A tryptophan in a loop near the C-terminus was the most distinctive residue of the site on the target, a DUF6457 domain-containing protein from Pseudonocardiaceae. Acidic residues lay around it, and the preceding helix supplied the rest of the surface offered to the binder, a nanobody. Every structure described here, and every gain or loss, was an estimate from computation rather than a measurement.

Target sequence: MRFTSTNARVLDEWARLVAVELGVGPDELDKRTLVSLARCVARDVGGMAAPLACYLLGIAVGQGMPLSEAASRVSTVVEQWRGPDWAD

Starting nanobody: QVQLQESGGGLVQAGGSLRLSCAASERIGIGDYMGWFRQAPGREREFLAQIIFSSGLPYYAESVKDRTTISRDNAKNTVYLEMNNLNADDTGIYFCAARVKLKDDPSKARIYWGQGTQVTVSS

Predicted structure:
Amino acid sequence: MRFTSTNARVLDEWARLVAVELGVGPDELDKRTLVSLARCVARDVGGMAAPLACYLLGIAVGQGMPLSEAASRVSTVVEQWRGPDWAD
Amino acid sequence: QVQLQESGGGLVQAGGSLRLSCAASERIGIGDYMGWFRQAPGREREFLAQIIFSSGLPYYAESVKDRTTISRDNAKNTVYLEMNNLNADDTGIYFCAARVKLKDDPSKARIYWGQGTQVTVSS
């Protein structure tokens, strides 16, 4: 049985192990930002869209785009995908 | 705060094309949109197109997408609308708009409108 607080620690440990295997610095991962974005993409675009968006975001970040900028750009595409929202 | 100046309106022959431009007085940044609307007399303002300003990724109203192109020039802080095969139903005032996220609360946005430019299609 998994608990909510255990899920957060389990996610952190999982990410650390994967980062070690990939040779990626574990302190560079902003899990909170990425998870929040993935949830928004899954909700507003579709479940399969979330892993695709995260993969593309990872490529952009690996090429030098700051994570906060990459997340903002993906969010902007999600907003446009939902359709025009020009209400004040 | 943001001022929008449309240009390129006027009289156009049916079957012809229009090209409008709209310069923004301040930089349009990541997360912001620019767009074009139009309004014929006695009708509601109609959405035509919008563009993610940072990437140039467009989105069009279904009714006009086959003959309309929106584009932007980052260096000039300007958005463009090109529409082909015009007919009398395209007559109206064309408005530029910008949807800009607030600096102190990026979850909120403010919409700025240009004064509009008249386009009249004659036969």
């Amino acid at each position: 049985m998994r608990f909510t607080s255990t899920n957060a620690r389990v996610l952190d440990e999982w990410a650390r192990l994967v980062a070690v295997e990939l040779g990626v610095g574990p302190d560079e991962l902003d899990k909170r930002t990425l998870v929040s974005l993935a949830r928004c993409v899954a909700r507003d675009v579709g479940g399969m869209a979330a892993p695709l968006a995260c993969y593309l975001l990872g490529i952009a970040v690996g090429q030098g785009m700051p994570l906060s900028e990459a997340a903002s750009r993906v969010s902007t595409v999600v907003e446009q995908w939902r359709g025009p929202d020009w209400a004040d | 705060q943001v001022q929008l100046q449309e240009s390129g309106g006027g009289l156009v022959q049916a079957g012809g094309s229009l090209r409008l431009s709209c310069a923004a007085s301040e930089r349009i940044g990541i997360g912001d949109y620019m767009g074009w609307f139009r309004q014929a007399p006695g009708r509601e303002r109609e959405f035509l197109a919008q563009i993610i300003f940072s990437s140039g990724l467009p989105y069009y109203a279904e009714s006009v997408k086959d003959r309309t192109t929106i584009s932007r020039d980052n260096a000039k802080n300007t958005v463009y609308l090109e529409m082909n095969n015009l007919n009398a139903d395209d007559t109206g005032i064309y408005f530029c708009a910008a949807r800009v996220k607030l600096k102190d609360d990026p979850s909120k946005a403010r919409i700025y409108w240009g004064q509009g430019t008249q386009v009249t299609v004659s036969s």

Residues are numbered sequentially along each chain, not by an antibody scheme. In the starting model, target Trp86 was surrounded by binder Tyr33, Phe37, Phe47, Gln50, Ala97, Arg99 and Ile111, while CDR1 and CDR2 lay against the target helix. Each candidate was made from, and compared with, the best design so far, called the reference.

## Candidate 1

Changing binder tyrosine 33 to phenylalanine, isoleucine 51 to tyrosine and tyrosine 59 to glutamine was predicted to be strongly deleterious. In CDR1, Tyr33 had hydrogen-bonded to the backbone of target Thr76 and Gln80 and rested against Trp86. In CDR2, Tyr59 had covered target Gln80 and Pro84, while Ile51 only grazed Gln80. The candidate could not be placed reliably on the target, and no single change could be blamed. The starting design remained the reference.

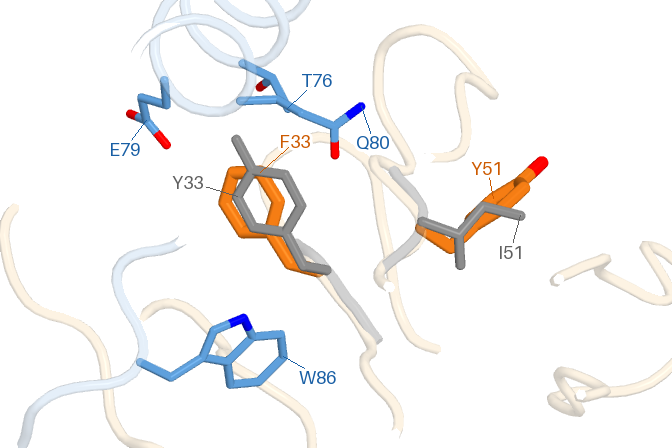
Tyrosine 33 to phenylalanine and isoleucine 51 to tyrosine, laid onto the reference pose, with old side chains gray, new ones orange, and target Thr76, Glu79, Gln80 and Trp86 blue. The close-ups each come from a single predicted structure, whose polar contacts are dashed; the text follows the consensus of the predictions, so the two can differ.

## Candidate 2

Glutamine 50 to phenylalanine and tyrosine 59 to leucine, both in CDR2, were together predicted to be highly deleterious. Binder Gln50 had hydrogen-bonded to target Gln80 and Trp86, which a phenylalanine side chain cannot do. Leucine also offered less flat surface to target Pro84. Either loss may have mattered, but no dependable complex emerged.

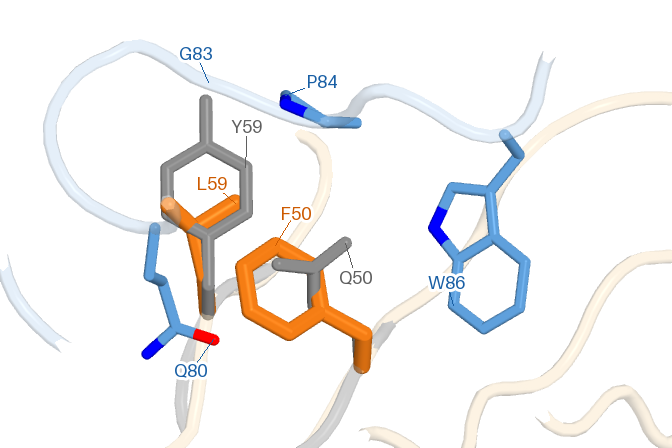
Glutamine 50 to phenylalanine and tyrosine 59 to leucine, overlaid on the reference pose beside target Gln80, Gly83, Pro84 and Trp86.

## Candidate 3

A large deleterious effect was predicted for isoleucine 30 to phenylalanine, proline 58 to arginine and isoleucine 111 to tyrosine. Ile30 in CDR1 had leaned on target Glu69 and Arg73, Ile111 in CDR3 had met target Trp86, Ala87 and Asp88, and Pro58 in CDR2 had scarcely reached the target. The rings may have been too bulky, or losing proline may have loosened CDR2, but the binding mode was too uncertain to tell.

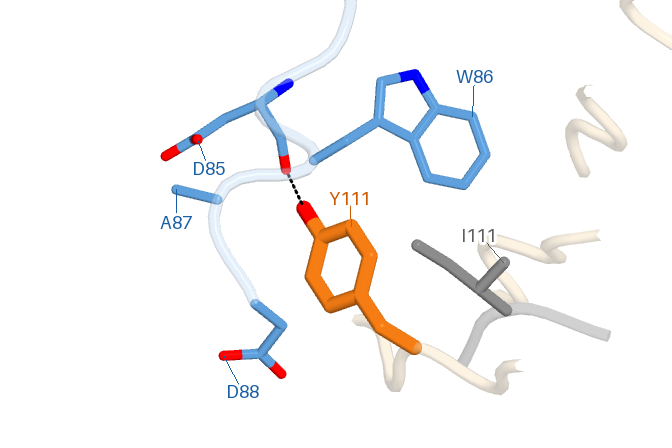
Isoleucine 111 to tyrosine, with target Asp85, Trp86, Ala87 and Asp88.

## Candidate 4

Tyrosine 33 to threonine with glutamine 50 to tyrosine was predicted to be severely deleterious. Both original binder residues had contacted target Gln80 and Trp86, linking helix and loop. Removing a ring at one position while adding one at the other plausibly distorted the pocket for the tryptophan, although there was no trustworthy model of the new contacts.

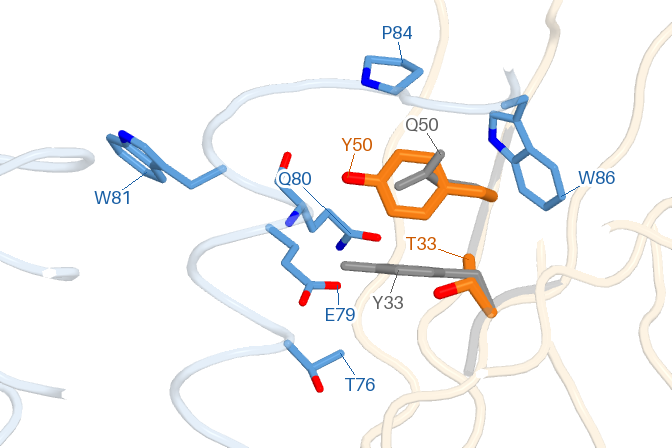
Tyrosine 33 to threonine and glutamine 50 to tyrosine, set on the reference pose near target Thr76, Gln80, Trp81 and Trp86.

## Candidate 5

This candidate combined glutamine 50 to serine, serine 54 to tyrosine and alanine 98 to glutamate, and was predicted to be strongly deleterious. Binder Ser54 and Ala98 had only brushed target Arg73 and Trp86, respectively. Serine was probably too short to keep the hydrogen bonds of Gln50, and glutamate added negative charge near an acidic site. Without a reliable pose, both explanations remained conjecture.

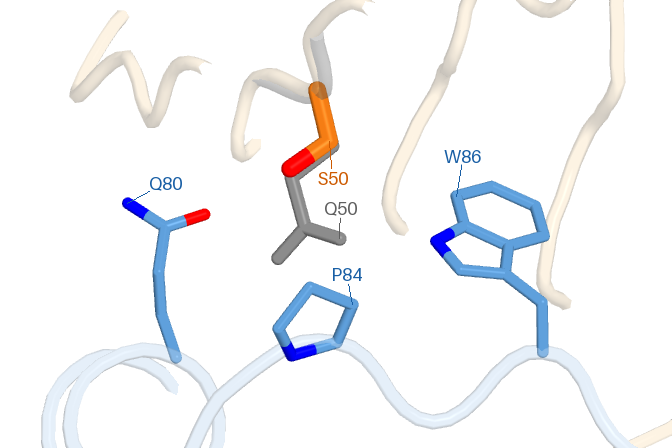
Glutamine 50 to serine, superimposed on the reference pose with target Gln80, Pro84 and Trp86.

## Candidate 6

On its own, alanine 109 to valine in CDR3 was predicted to be deleterious. Binder Ala109 had made no persistent contact with the target, yet the valine variant found no convincing placement. The contacts did not explain this result.

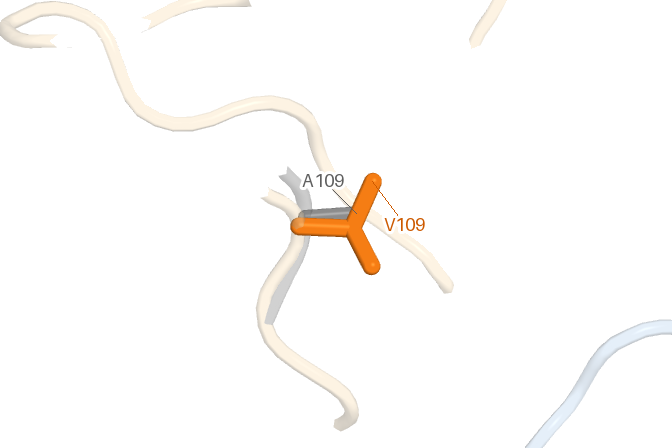
Alanine 109 to valine on the reference pose, with no target residue near enough to draw.

## Candidate 7

The prediction for leucine 57 to tyrosine with alanine 97 to threonine was strongly deleterious. Leu57 in CDR2 had rested on target Val77 and hydrogen-bonded through its backbone to Gln80. Ala97 in CDR3 had sat directly against target Trp86, where a branched, polar side chain might not fit. The new complex was poorly defined, and the two effects could not be separated.

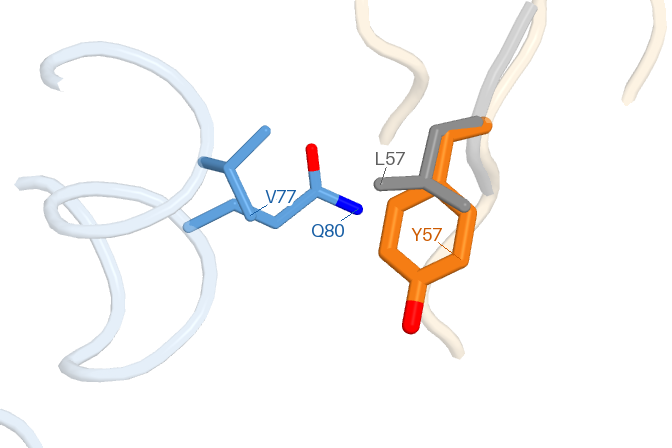
Leucine 57 to tyrosine, beside target Val77 and Gln80.

## Candidate 8

Leucine 57 to arginine, made alone, was predicted to be highly deleterious. Arginine could in principle keep the backbone hydrogen bond to target Gln80, so the likelier problem was a long, charged side chain next to nonpolar Val77. No credible pose was available to confirm this.

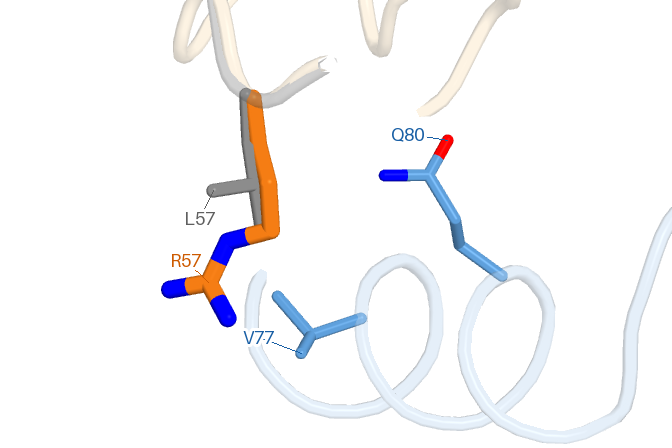
Leucine 57 to arginine, laid onto the reference pose by target Val77 and Gln80.

## Candidate 9

Isoleucine 28 to methionine together with serine 54 to valine was predicted to be beneficial. Binder position 28, in CDR1, had no lasting target contact before or after, and position 54, in CDR2, only skimmed target Arg73 with either side chain. Their contacts therefore did not account for the gain, which may have come from loop shape. Both changes were carried forward in the new reference.

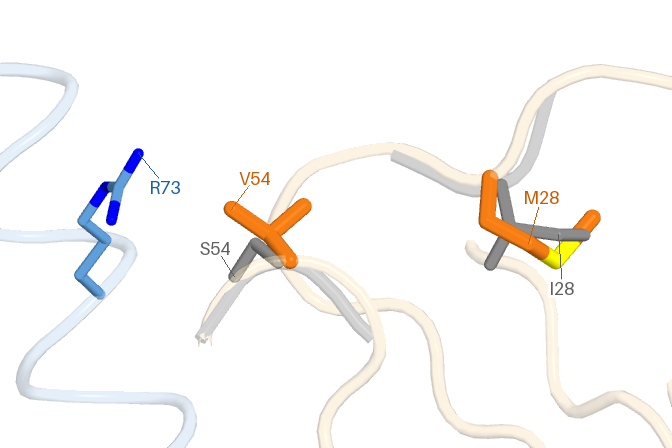
Serine 54 to valine and isoleucine 28 to methionine, with target Arg73.

## Candidate 10

Pairing leucine 57 to isoleucine with alanine 98 to tyrosine was predicted to be severely deleterious. Isoleucine is as nonpolar as leucine but branches nearer the backbone, which might have spoiled the fit against target Val77. Alternatively, tyrosine may have disturbed CDR3 at the fringe of target Trp86. The candidate had no well-defined placement from which to judge.

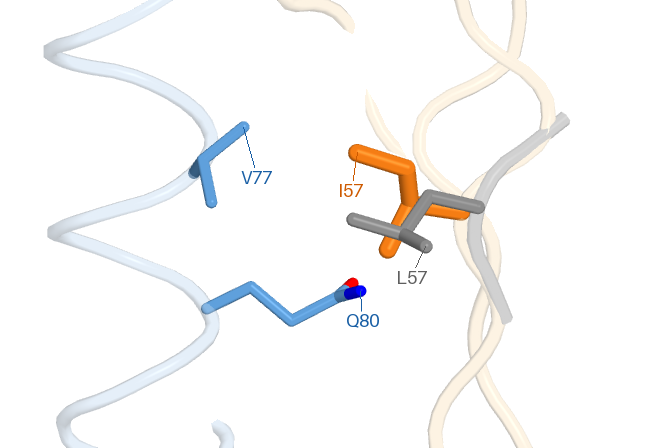
Leucine 57 to isoleucine, overlaid on the reference pose with target Val77 and Gln80.

## Candidate 11

For glycine 31 to serine with arginine 99 to proline, the predicted effect was large and deleterious. Gly31 in CDR1 had hardly touched target Thr76. Arg99 in CDR3, however, had formed a salt bridge with target Glu79, hydrogen-bonded to the Asp85 backbone and lain against Trp86. Proline lacks both the charge and the reach for this, making it the likelier cause, though it was not tested alone and the complex was not reliably modelled.

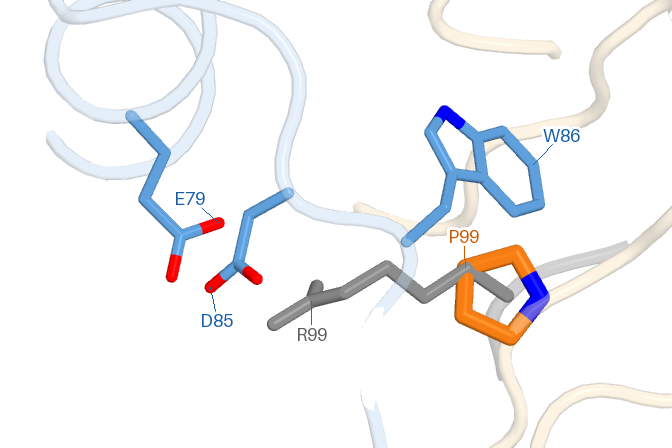
Arginine 99 to proline, set on the reference pose among target Glu79, Asp85 and Trp86.

## Candidate 12

Tyrosine 33 to asparagine, isoleucine 52 to leucine and lysine 101 to arginine were jointly predicted to be strongly deleterious. Binder Asn33 hydrogen-bonded to target Gln80 and still touched Trp86. It lost the tyrosine's packing on Thr76 and Gln80, along with the hydrogen bonds to Thr76 and Glu79 seen in the reference. Leu52 in CDR2 kept target Thr76 and Gln80 but not Val77, while Arg101 in CDR3 preserved the salt bridge to Glu79.

Elsewhere, binder Leu57 shifted its packing from target Val77 to Gln80, binder Ile30 moved from Glu69 and Ser72 to Arg73, and binder Tyr59 picked up Gly83. This suggested a poorer fit along the helix, especially at Val77.

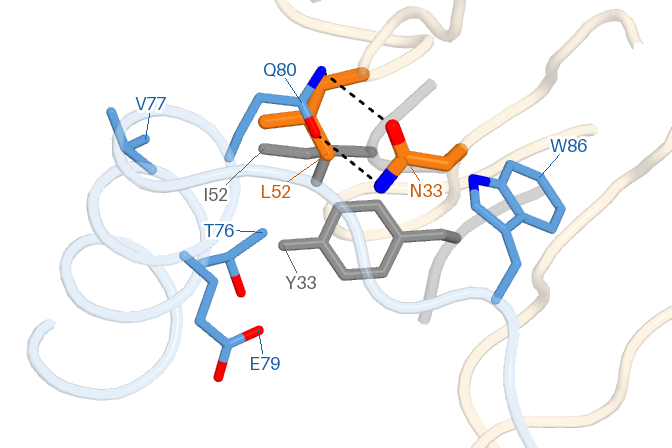
Tyrosine 33 to asparagine and isoleucine 52 to leucine, with target Thr76, Val77, Glu79, Gln80 and Trp86.

## Candidate 13

The single change of alanine 98 to leucine was predicted to be beneficial. This CDR3 position stayed in only marginal contact with target Trp86. Binder Tyr59 gained packing against target Gly83, and binder Gln50 lost its packing against Trp86. These shifts hinted at an indirect adjustment without clearly explaining the gain. The Leu98 design became the reference.

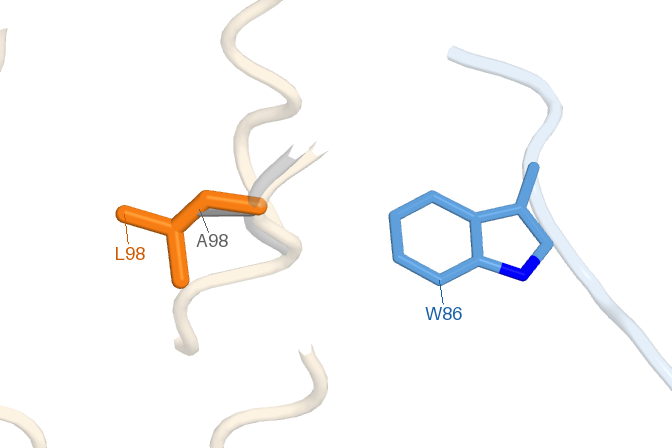
Alanine 98 to leucine, near target Trp86.

## Candidate 14

A beneficial effect was predicted for tyrosine 33 to phenylalanine, leucine 98 back to alanine and serine 107 to threonine. Lacking the hydroxyl, binder Phe33 gave up the hydrogen bonds to the helix backbone, but it kept the packing on target Thr76, Gln80 and Trp86 and extended it to Glu79. The ring therefore seemed more important than the hydroxyl.

Binder Ala98 remained at the edge of target Trp86, position 107 in CDR3 made no consistent contact, and binder Tyr59 lost its contact with Gly83. No change could be credited alone, and all three passed into the new reference. The result also suggested that the loss in candidate 1 had involved the changes accompanying Phe33.

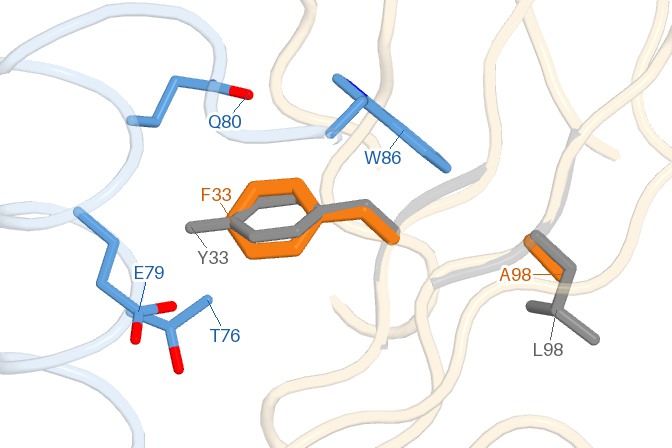
Tyrosine 33 to phenylalanine and leucine 98 to alanine, with target Thr76, Glu79, Gln80 and Trp86.

## Candidate 15

Changing phenylalanine 33 to aspartate, proline 58 to serine and tyrosine 59 to glycine was predicted to be highly deleterious. The binder lost the rings that had covered target Thr76, Gln80, Pro84 and Trp86, and aspartate may have been repelled by target Glu79. CDR2 may also have become more flexible. No dependable arrangement of the two proteins was found.

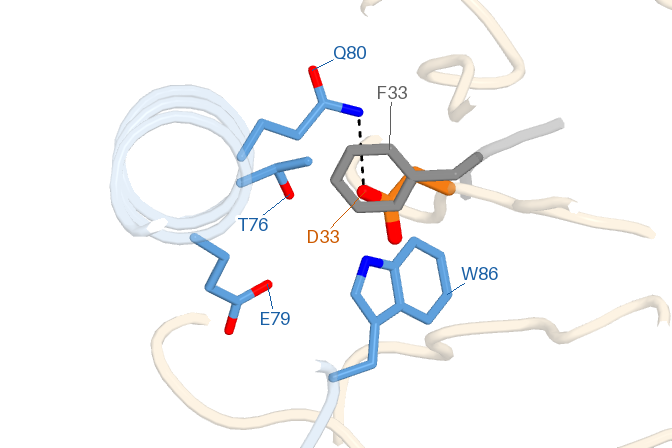
Phenylalanine 33 to aspartate, beside target Thr76, Glu79, Gln80 and Trp86.

## Candidate 16

Phenylalanine 33 to serine with tyrosine 59 to glutamine was predicted to be severely deleterious. Both binder rings had pressed against target Gln80, with Phe33 also meeting Trp86 and Tyr59 meeting Pro84. The replacements were uncharged, so lost packing was a plausible cause, although the pose was uncertain and neither change was isolated. The reference was kept.

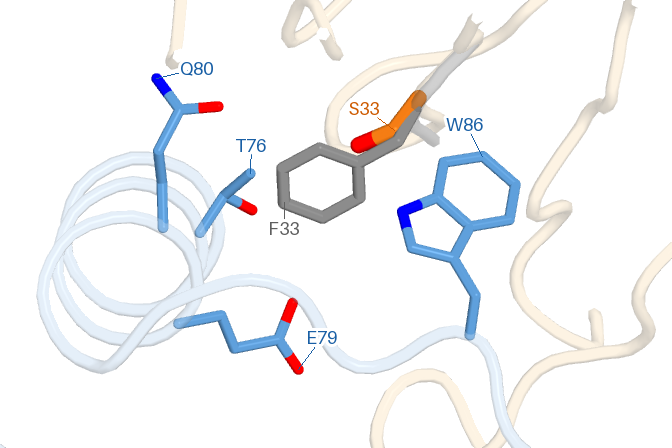
Phenylalanine 33 to serine, superimposed on the reference pose with target Thr76, Glu79, Gln80 and Trp86.

## The resulting design and the target's preferences

Candidate 14 was the best design overall and was predicted to be far better than the start, with moderate confidence in its modelled interface. It carried isoleucine 28 to methionine, tyrosine 33 to phenylalanine, serine 54 to valine and serine 107 to threonine.

Final nanobody: QVQLQESGGGLVQAGGSLRLSCAASERMGIGDFMGWFRQAPGREREFLAQIIFVSGLPYYAESVKDRTTISRDNAKNTVYLEMNNLNADDTGIYFCAARVKLKDDPTKARIYWGQGTQVTVSS

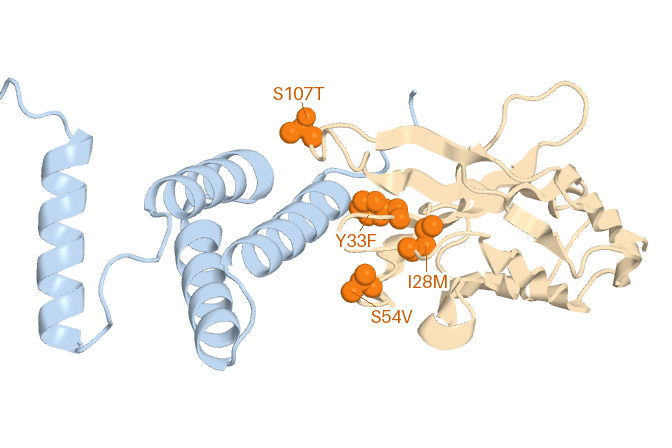
The whole final complex, with the target pale blue, the binder pale orange and the side chains that differ from the start as orange spheres.

The predictions favored a binder that enclosed target Trp86 with aromatic Phe33, framework Phe37 and Phe47, small Ala97 and aliphatic Ile111. They favored keeping binder Gln50 for hydrogen bonds to Gln80 and Trp86, and the ring of binder Tyr59 over Gln80 and Pro84. Along the helix, nonpolar binder Ile52 covered Thr76 and Val77. Leucine remained the preferred residue at binder position 57, although only its backbone bond to Gln80 persisted in the final model. Positive side chains matched the target's acids, with binder Arg99 pairing with Glu79 and Asp85, and binder Lys101 with Glu79.

The predictions disfavored arginine at binder position 57 and valine at 109. They also disfavored every candidate that removed the ring at 33 or 59 or replaced Gln50 or Arg99, though those changes always came with others. The favored designs kept an aromatic ring at 33, preserved the polar and charged side chains at 50, 99 and 101, and otherwise varied only positions with little or no target contact.